# Shaping a minibinder for a bacterial RNA-binding protein

An arginine projects from a helix of the target, a bacterial RNA-binding protein, offering both a charged tip for salt bridges and a hydrocarbon stem for packing.

Target sequence: MTSENYLSQTRELAGVPVNVTSYKIGDRFYCHVSSVDPGATIARVEAASSAAAETLALGKAAARLSGKRG

Starting minibinder, 87 residues: SITYYLIDEDDEEHEFSSIKEAVDFAIELMKKNGVKSAKISVFTDKGWLATIIIRLNKDGSIKSVLVKDSKSGKEYYYDDYLKRLLN

Folding the sequences together gives this model.
């Protein structure tokens, strides 16, 4: 099964340029956030909708980039 | 604590607490997928620390393991970065 509804955008998150990539495989929606330089994945989620996947992925990535633990 | 993070070919997340385990996994993943490069995101409790960039030769041996610091953008050889983590 191939991906559908592929979309990739560059944004700034926690002061870091990131690529936000969204797509659908079957009934599942995915979003992952990667650094623009050097292009490594920061966070990835699966959700029941494209909007939910994007929201969760951005939140998870922002926490990892800024260290919002403890 | 330090977390080494990457995704596999099925977009499943893999996290490691050891750089050796993360690098070994990345190399096996590259060989499995027939690619010559992989990147590992490195996170701490204070945020994004670095990215590890691994490249293989045609024969599957390690060509280079570089670490790019997220704040400075400076690259270090693997051995130099290990010294920084142990201190």
């Amino acid at each position: 099964m191939t991906s559908e509804n592929y979309l990739s955008q560059t944004r700034e998150l926690a002061g870091v340029p990131v690529n936000v990539t969204s797509y659908k495989i079957g009934d599942r929606f995915y979003c992952h956030v990667s650094s623009v330089d050097p292009g490594a994945t920061i966070a990835r989620v699966e959700a029941a909708s494209s909007a939910a996947a994007e929201t969760l992925a951005l939140g998870k990535a922002a926490a990892r980039l800024s260290g919002k633990r403890g | 604590s330090i977390t080494y993070y990457l995704i596999d070919e099925d977009d499943e997340e893999h996290e490691f607490s050891s750089i050796k385990e993360a690098v070994d996994f990345a190399i096996e993943l590259m060989k499995k997928n027939g690619v010559k490069s992989a990147k590992i995101s490195v996170f701490t409790d204070k945020g994004w620390l670095a990215t590890i960039i691994i490249r293989l030769n045609k024969d599957g041996s390690i060509k280079s393991v570089l670490v790019k610091d997220s704040k400075s953008g400076k690259e270090y050889y693997y051995d130099d970065y290990l010294k920084r983590l142990l201190n």

That arginine, target Arg64, lay within a site that also included hydrophobic side chains and a loop running from Asp37 to Thr41. Each design below was made from the best one so far, called the reference, and compared with it. All structures and outcomes reflect a computational view of the interface, not laboratory measurements.

## Design 1: Y5R

Tyr5, on the binder's first strand, rested against target Thr41, Ile42 and Arg64. Replacing it with arginine had a strongly negative predicted effect. The binder could no longer be placed reliably, perhaps because a packing ring had become a positive charge beside target Arg64.

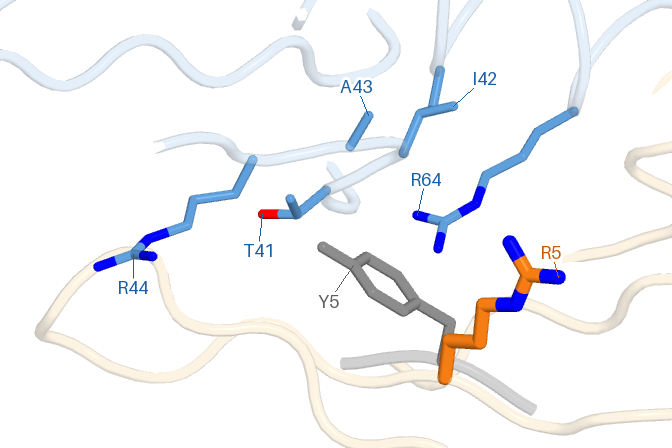
Y5R laid onto the earlier pose, with the old side chain gray, the new one orange, and target residues including Thr41, Ile42 and Arg64 blue. These views use one predicted model apiece and draw its polar contacts as dashes; the text follows the consensus of the predictions, so the two can differ.

## Design 2: F43I

On the binder's third strand, Phe43 covered target Ile42 and Arg64. With isoleucine there, the modelled interaction got weaker. No dependable pose emerged, suggesting that a shorter, branched side chain could not stand in for the flat ring.

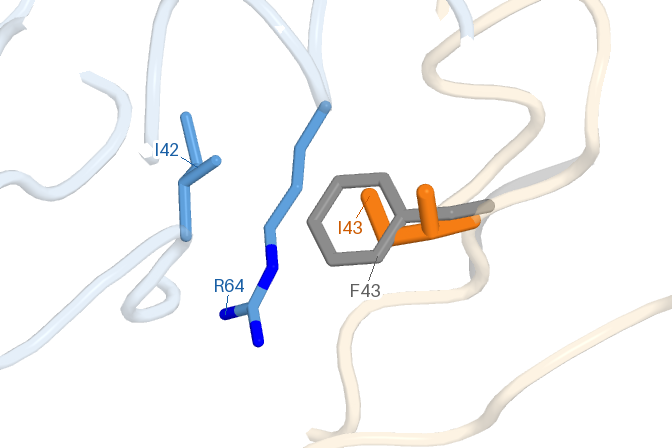
F43I beside target Ile42 and Arg64.

## Design 3: D45E + W48L

Binder loop residue Asp45 grazed target Gly67 and Arg69. Trp48, on the binder's fourth strand, lay against target Val16, Ser35 and Leu65, and shared backbone hydrogen bonds with Arg64 and Leu65. The predicted effect was sharply negative, and the pose became uncertain. Losing the broad indole ring is a plausible cause, although the two substitutions were not separated.

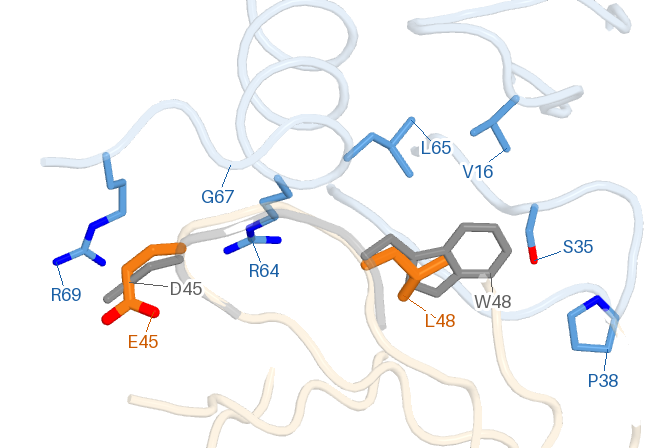
D45E + W48L laid onto the earlier pose, near target Val16, Ser35, Leu65, Gly67 and Arg69.

## Design 4: D11G

From a binder loop, Asp11 made a hydrogen bond to target Tyr23 and a backbone hydrogen bond to target Arg44. The modelled interaction got stronger, and this design became the reference. Gly11 kept the backbone bond but gave up the one to Tyr23. Glycine tolerates unusual backbone angles, so it may have eased strain in the loop.

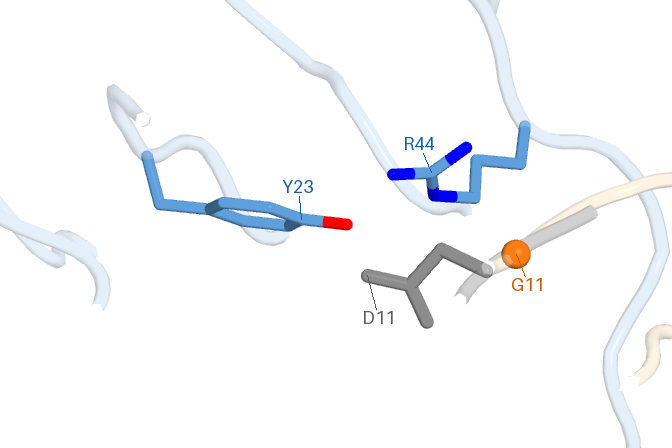
D11G with target Tyr23 and Arg44.

## Design 5: W48F

Binder Trp48 still met target Val16, Ser35 and Leu65, with a backbone hydrogen bond to Leu65. Phenylalanine made the modelled interaction much weaker and left no trustworthy pose. In this reference, the smaller ring probably covered too little of the patch.

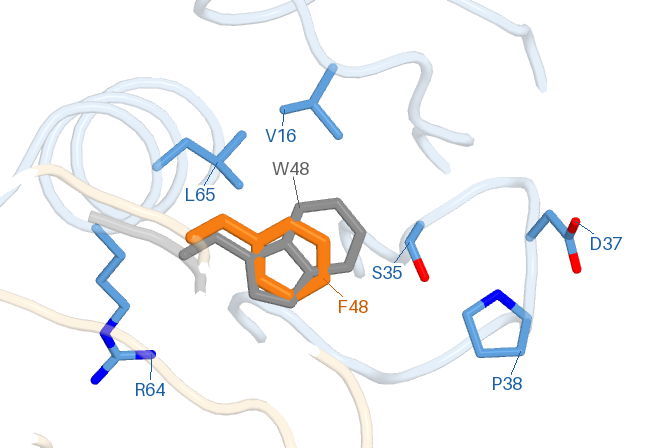
W48F among target Val16, Ser35, Pro38 and Leu65.

## Design 6: K31R + K39L

Lys31, in the binder's first helix, had no lasting target contact, while third-strand Lys39 lay along target Pro38, Gly39 and Ala40. Together the substitutions had a negative predicted effect. Leu39 lost touch with target Pro38, and binder Glu13 lost its hydrogen bond to the backbone of target Arg44, although binder Ile7 now reached that arginine. Those losses may explain the decline, but neither substitution can be blamed alone.

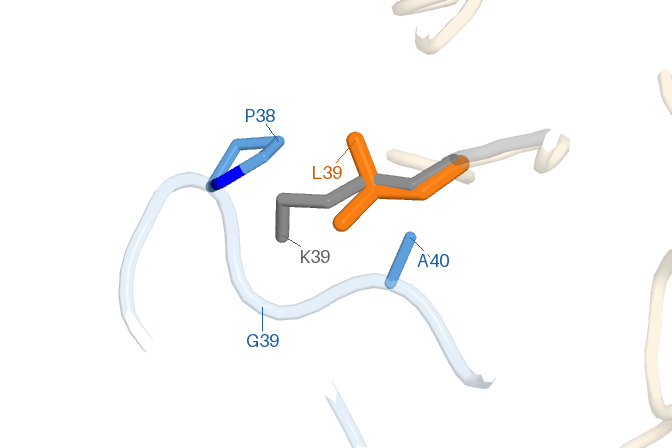
K39L against target Pro38, Gly39 and Ala40.

## Design 7: I2G

Ile2, near the binder's amino terminus, did not consistently touch the target. The predicted effect of glycine was positive, so I2G joined D11G in the reference. Gly2 made no steady contact either, but binder Tyr5 moved from target Thr41, Ile42 and Arg64 to Arg69, while binder Ile7 picked up Ile42 and Arg64. A more flexible terminus may have let the first strand settle differently.

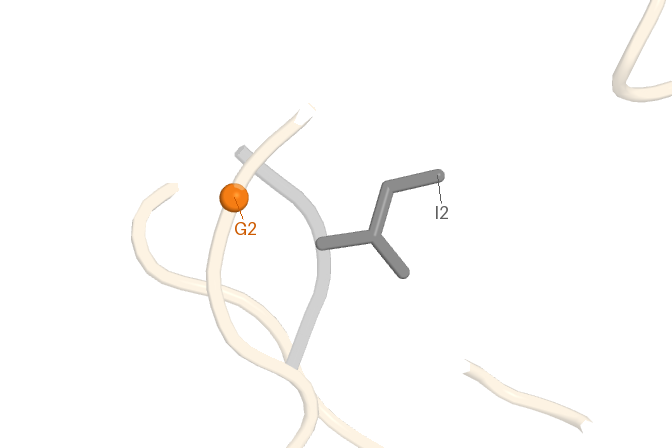
I2G, with the old binder laid onto the new pose and no target residue close enough to draw.

## Design 8: Y77T

Tyr77, on the binder's sixth strand, lacked a regular partner on the target. Threonine left the modelled interaction about the same and was not kept. It found no partner either, as expected of a position outside the interface.

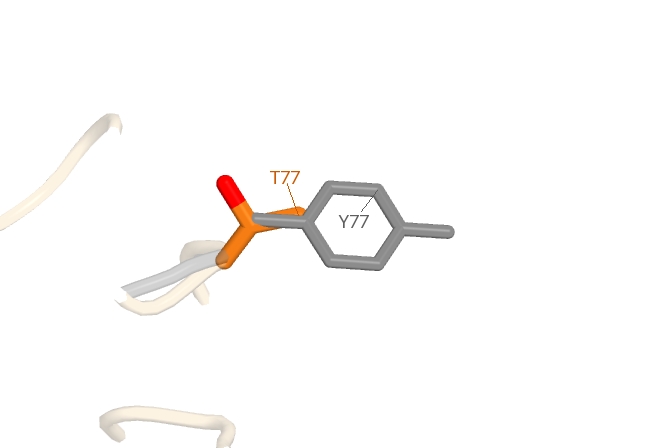
Y77T, with no target residue near enough to show.

## Design 9: F43I

In the updated reference, binder Phe43 touched target Leu65 as well as Ile42 and Arg64. Isoleucine had a strongly negative predicted effect, again without a reliable pose. The apparent need for the ring had survived the rearranged contacts of the first strand.

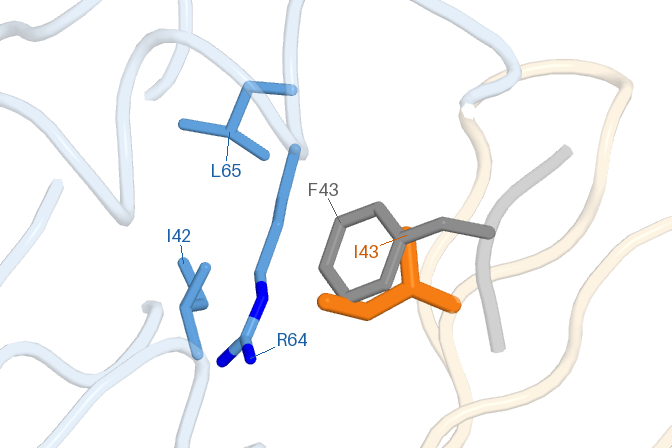
F43I facing target Ile42, Arg64 and Leu65.

## Design 10: D45Q

Asp45 only brushed target Gly67 and Arg69 from its binder loop. The predicted effect of glutamine was neutral, and the reference stood. Gln45 lightly touched just Gly67, which suggests that the negative charge had contributed little.

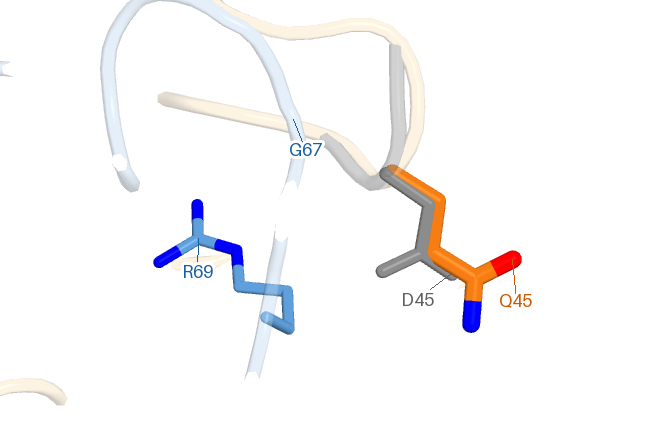
D45Q near target Gly67 and Arg69.

## Design 11: E9I + S17D

Both positions were in binder loops: Glu9 skimmed target Thr41 and Arg44, and Ser17 had no persistent contact. The modelled interaction became much stronger, and both substitutions entered the reference.

Ile9 had no steady partner, whereas Asp17 formed a salt bridge with target Arg69. The pose also shifted. Binder Tyr4 replaced Tyr5 against target Arg69, and binder Leu6 replaced Ile7 against target Thr41 and Ile42. The added charge pair and the repacked strand may both have helped, but the credit cannot be divided between the substitutions.

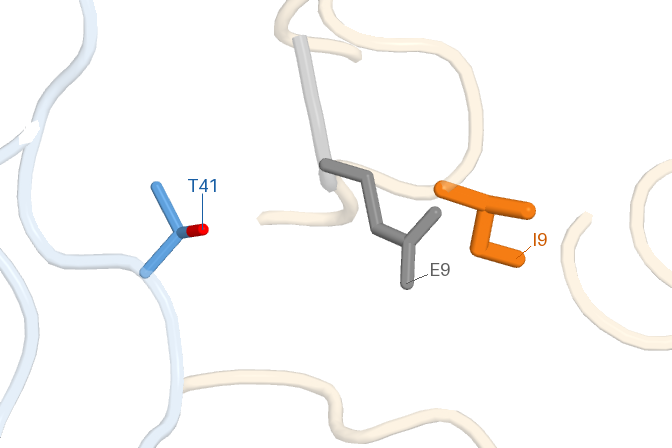
E9I with target Thr41.

## Design 12: E12K + K39L

Binder loop residue Glu12 had no stable target contact, and binder Lys39 leaned on target Pro38 and Ala40. This pair had a large negative predicted effect. Leu39 kept both contacts and added target Gly39, while Lys12 found none. Elsewhere, binder Asp8 stopped packing against target Arg44, and binder Glu15 lost its salt bridge to target Arg64. Reversing a charge may have disturbed this acidic stretch facing basic target residues, though E12K was never tried alone.

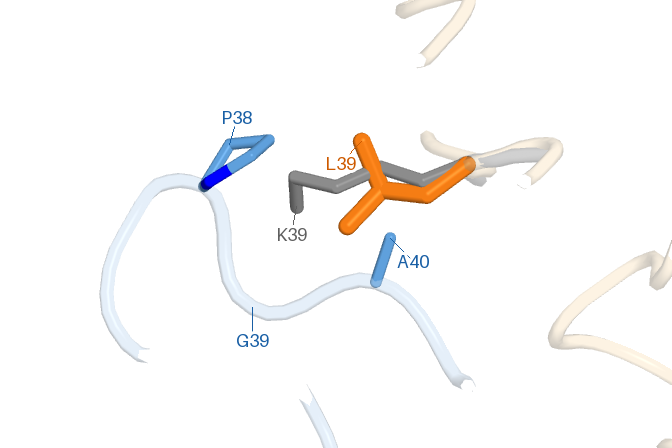
K39L beside target Pro38, Gly39 and Ala40.

## Design 13: K39L + W48F

Binder Lys39 touched target Pro38 and Ala40, while binder Trp48 spanned target Val16, Ser35, Pro38 and Leu65. The modelled interaction was essentially unchanged, so the reference stayed. Phe48 retained only target Ser35 and Leu65, but Leu39 added target Gly39, and binder Thr51 reached target Ala40.

W48F alone had been very costly in design 5. Either the extra loop packing compensated here, or the shifted pose depended less on tryptophan. A substitution's effect need not transfer between backgrounds.

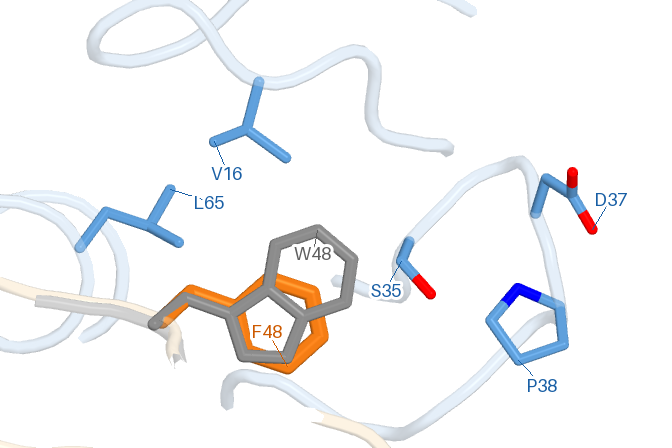
W48F with target Val16, Ser35, Pro38 and Leu65.

## Design 14: V42I

Val42, on the binder's third strand, made no regular contact with the target. With isoleucine, the modelled interaction got far weaker. Ile42 made none either, so the contacts do not explain the result. The extra carbon might have crowded the binder's own fold behind the interface.

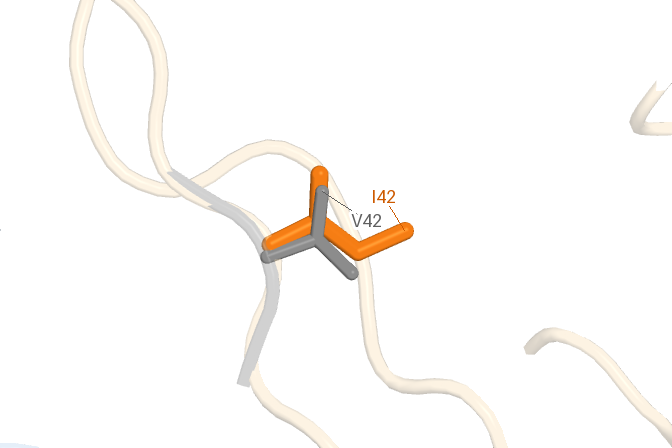
V42I, with no target residue within drawing range.

## Design 15: D24N

Asp24 sat in the binder's first helix without engaging the target. Removing its charge had no appreciable predicted effect, and the substitution was not carried forward. Asn24 likewise stayed out of the interface, which probably explains the tolerance.

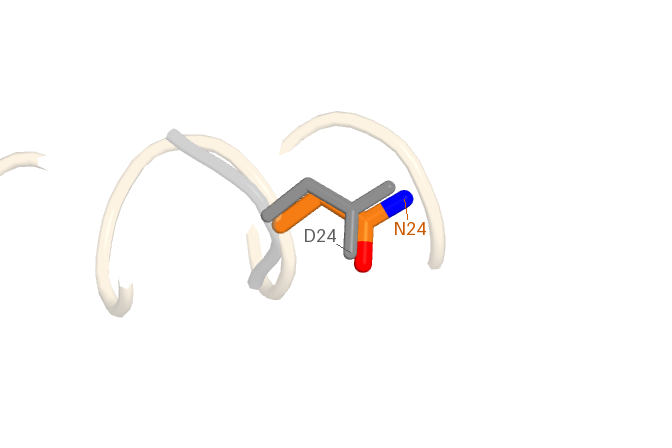
D24N, with no target residue close enough to appear.

## Design 16: S70V

Binder Ser70 occupied a loop and had no sustained target contact. The modelled interaction held level with valine, leaving the reference in place. Val70 gained no contact, so its hydrophobic surface presumably had nothing on the target to cover.

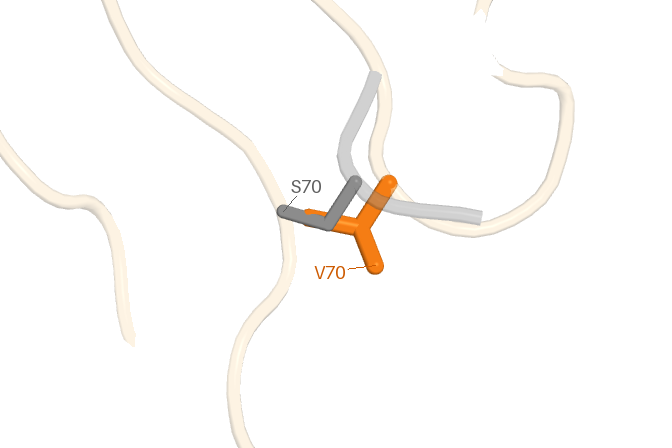
S70V, too far from the target for any of its residues to be drawn.

## Design 17: F43Y

Binder Phe43 sat against target Ile42 and Arg64, and tyrosine added just a hydroxyl to its ring. The predicted effect was heavily negative, with no convincing pose. The hydroxyl may have clashed or been buried without a partner. Together with the isoleucine results, this points to a spot suited to both the shape and the nonpolar character of phenylalanine.

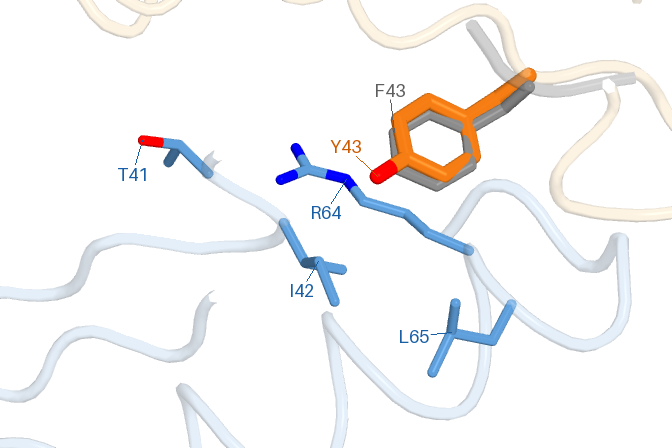
F43Y among target Thr41, Ile42, Arg64 and Leu65.

## Design 18: E13H

From a binder loop, Glu13 formed salt bridges with target Lys60 and Arg64 and a hydrogen bond to the backbone of target Arg44. Histidine weakened the modelled interaction greatly. His13 merely grazed target Arg64, Arg69 and Gly70, and binder Asp8 lost its packing against target Thr41 and Arg44, along with its salt bridge to the latter. New contacts from binder Glu15 to target Arg69 and binder Lys39 to target Pro38 did not compensate. A mostly neutral ring probably could not replace a carboxylate among these positive charges.

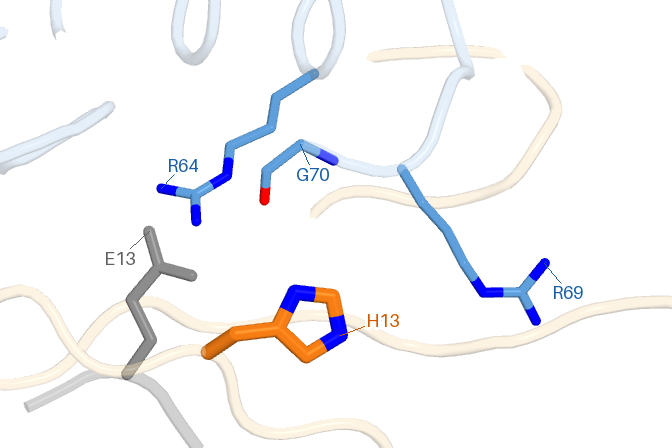
E13H near target Arg64, Arg69 and Gly70, with the old binder laid onto the new pose.

## The best design and what the target favors

Design 11 was the best overall, carrying I2G + E9I + D11G + S17D. Its interface was confidently predicted, and its modelled interaction was much stronger than that of the start.

Final sequence: SGTYYLIDIDGEEHEFDSIKEAVDFAIELMKKNGVKSAKISVFTDKGWLATIIIRLNKDGSIKSVLVKDSKSGKEYYYDDYLKRLLN

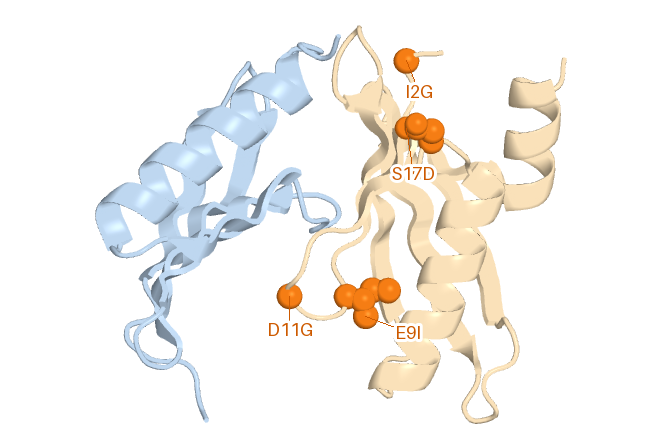
The final complex, with the target pale blue, the binder pale orange, and side chains that differ from the start as orange spheres.

The predictions favor a binder with hydrophobic packing bordered by acidic side chains. Binder Phe43 and Leu6 covered target Ile42 and Arg64, while binder Trp48 spread over target Val16, Ser35, Pro38 and Leu65. Phenylalanine was preferred at binder position 43, and tryptophan was the safer choice at 48, where phenylalanine was tolerated only alongside K39L in the later reference.

Among the binder's acids, Asp8 paired with target Arg44, Glu13 with Lys60 and Arg64, Glu15 with Arg64 and Arg69, and Asp17 with Arg69. Binder Lys39, Ser41, Thr51 and Lys68 met the target's Asp37 to Thr41 loop, and glycine was favored at binder positions 2 and 11, possibly for flexibility.

The predictions argue against isoleucine or tyrosine at binder position 43, histidine in place of Glu13, extra bulk at Val42 and, more tentatively, new positive charge near the target's arginines.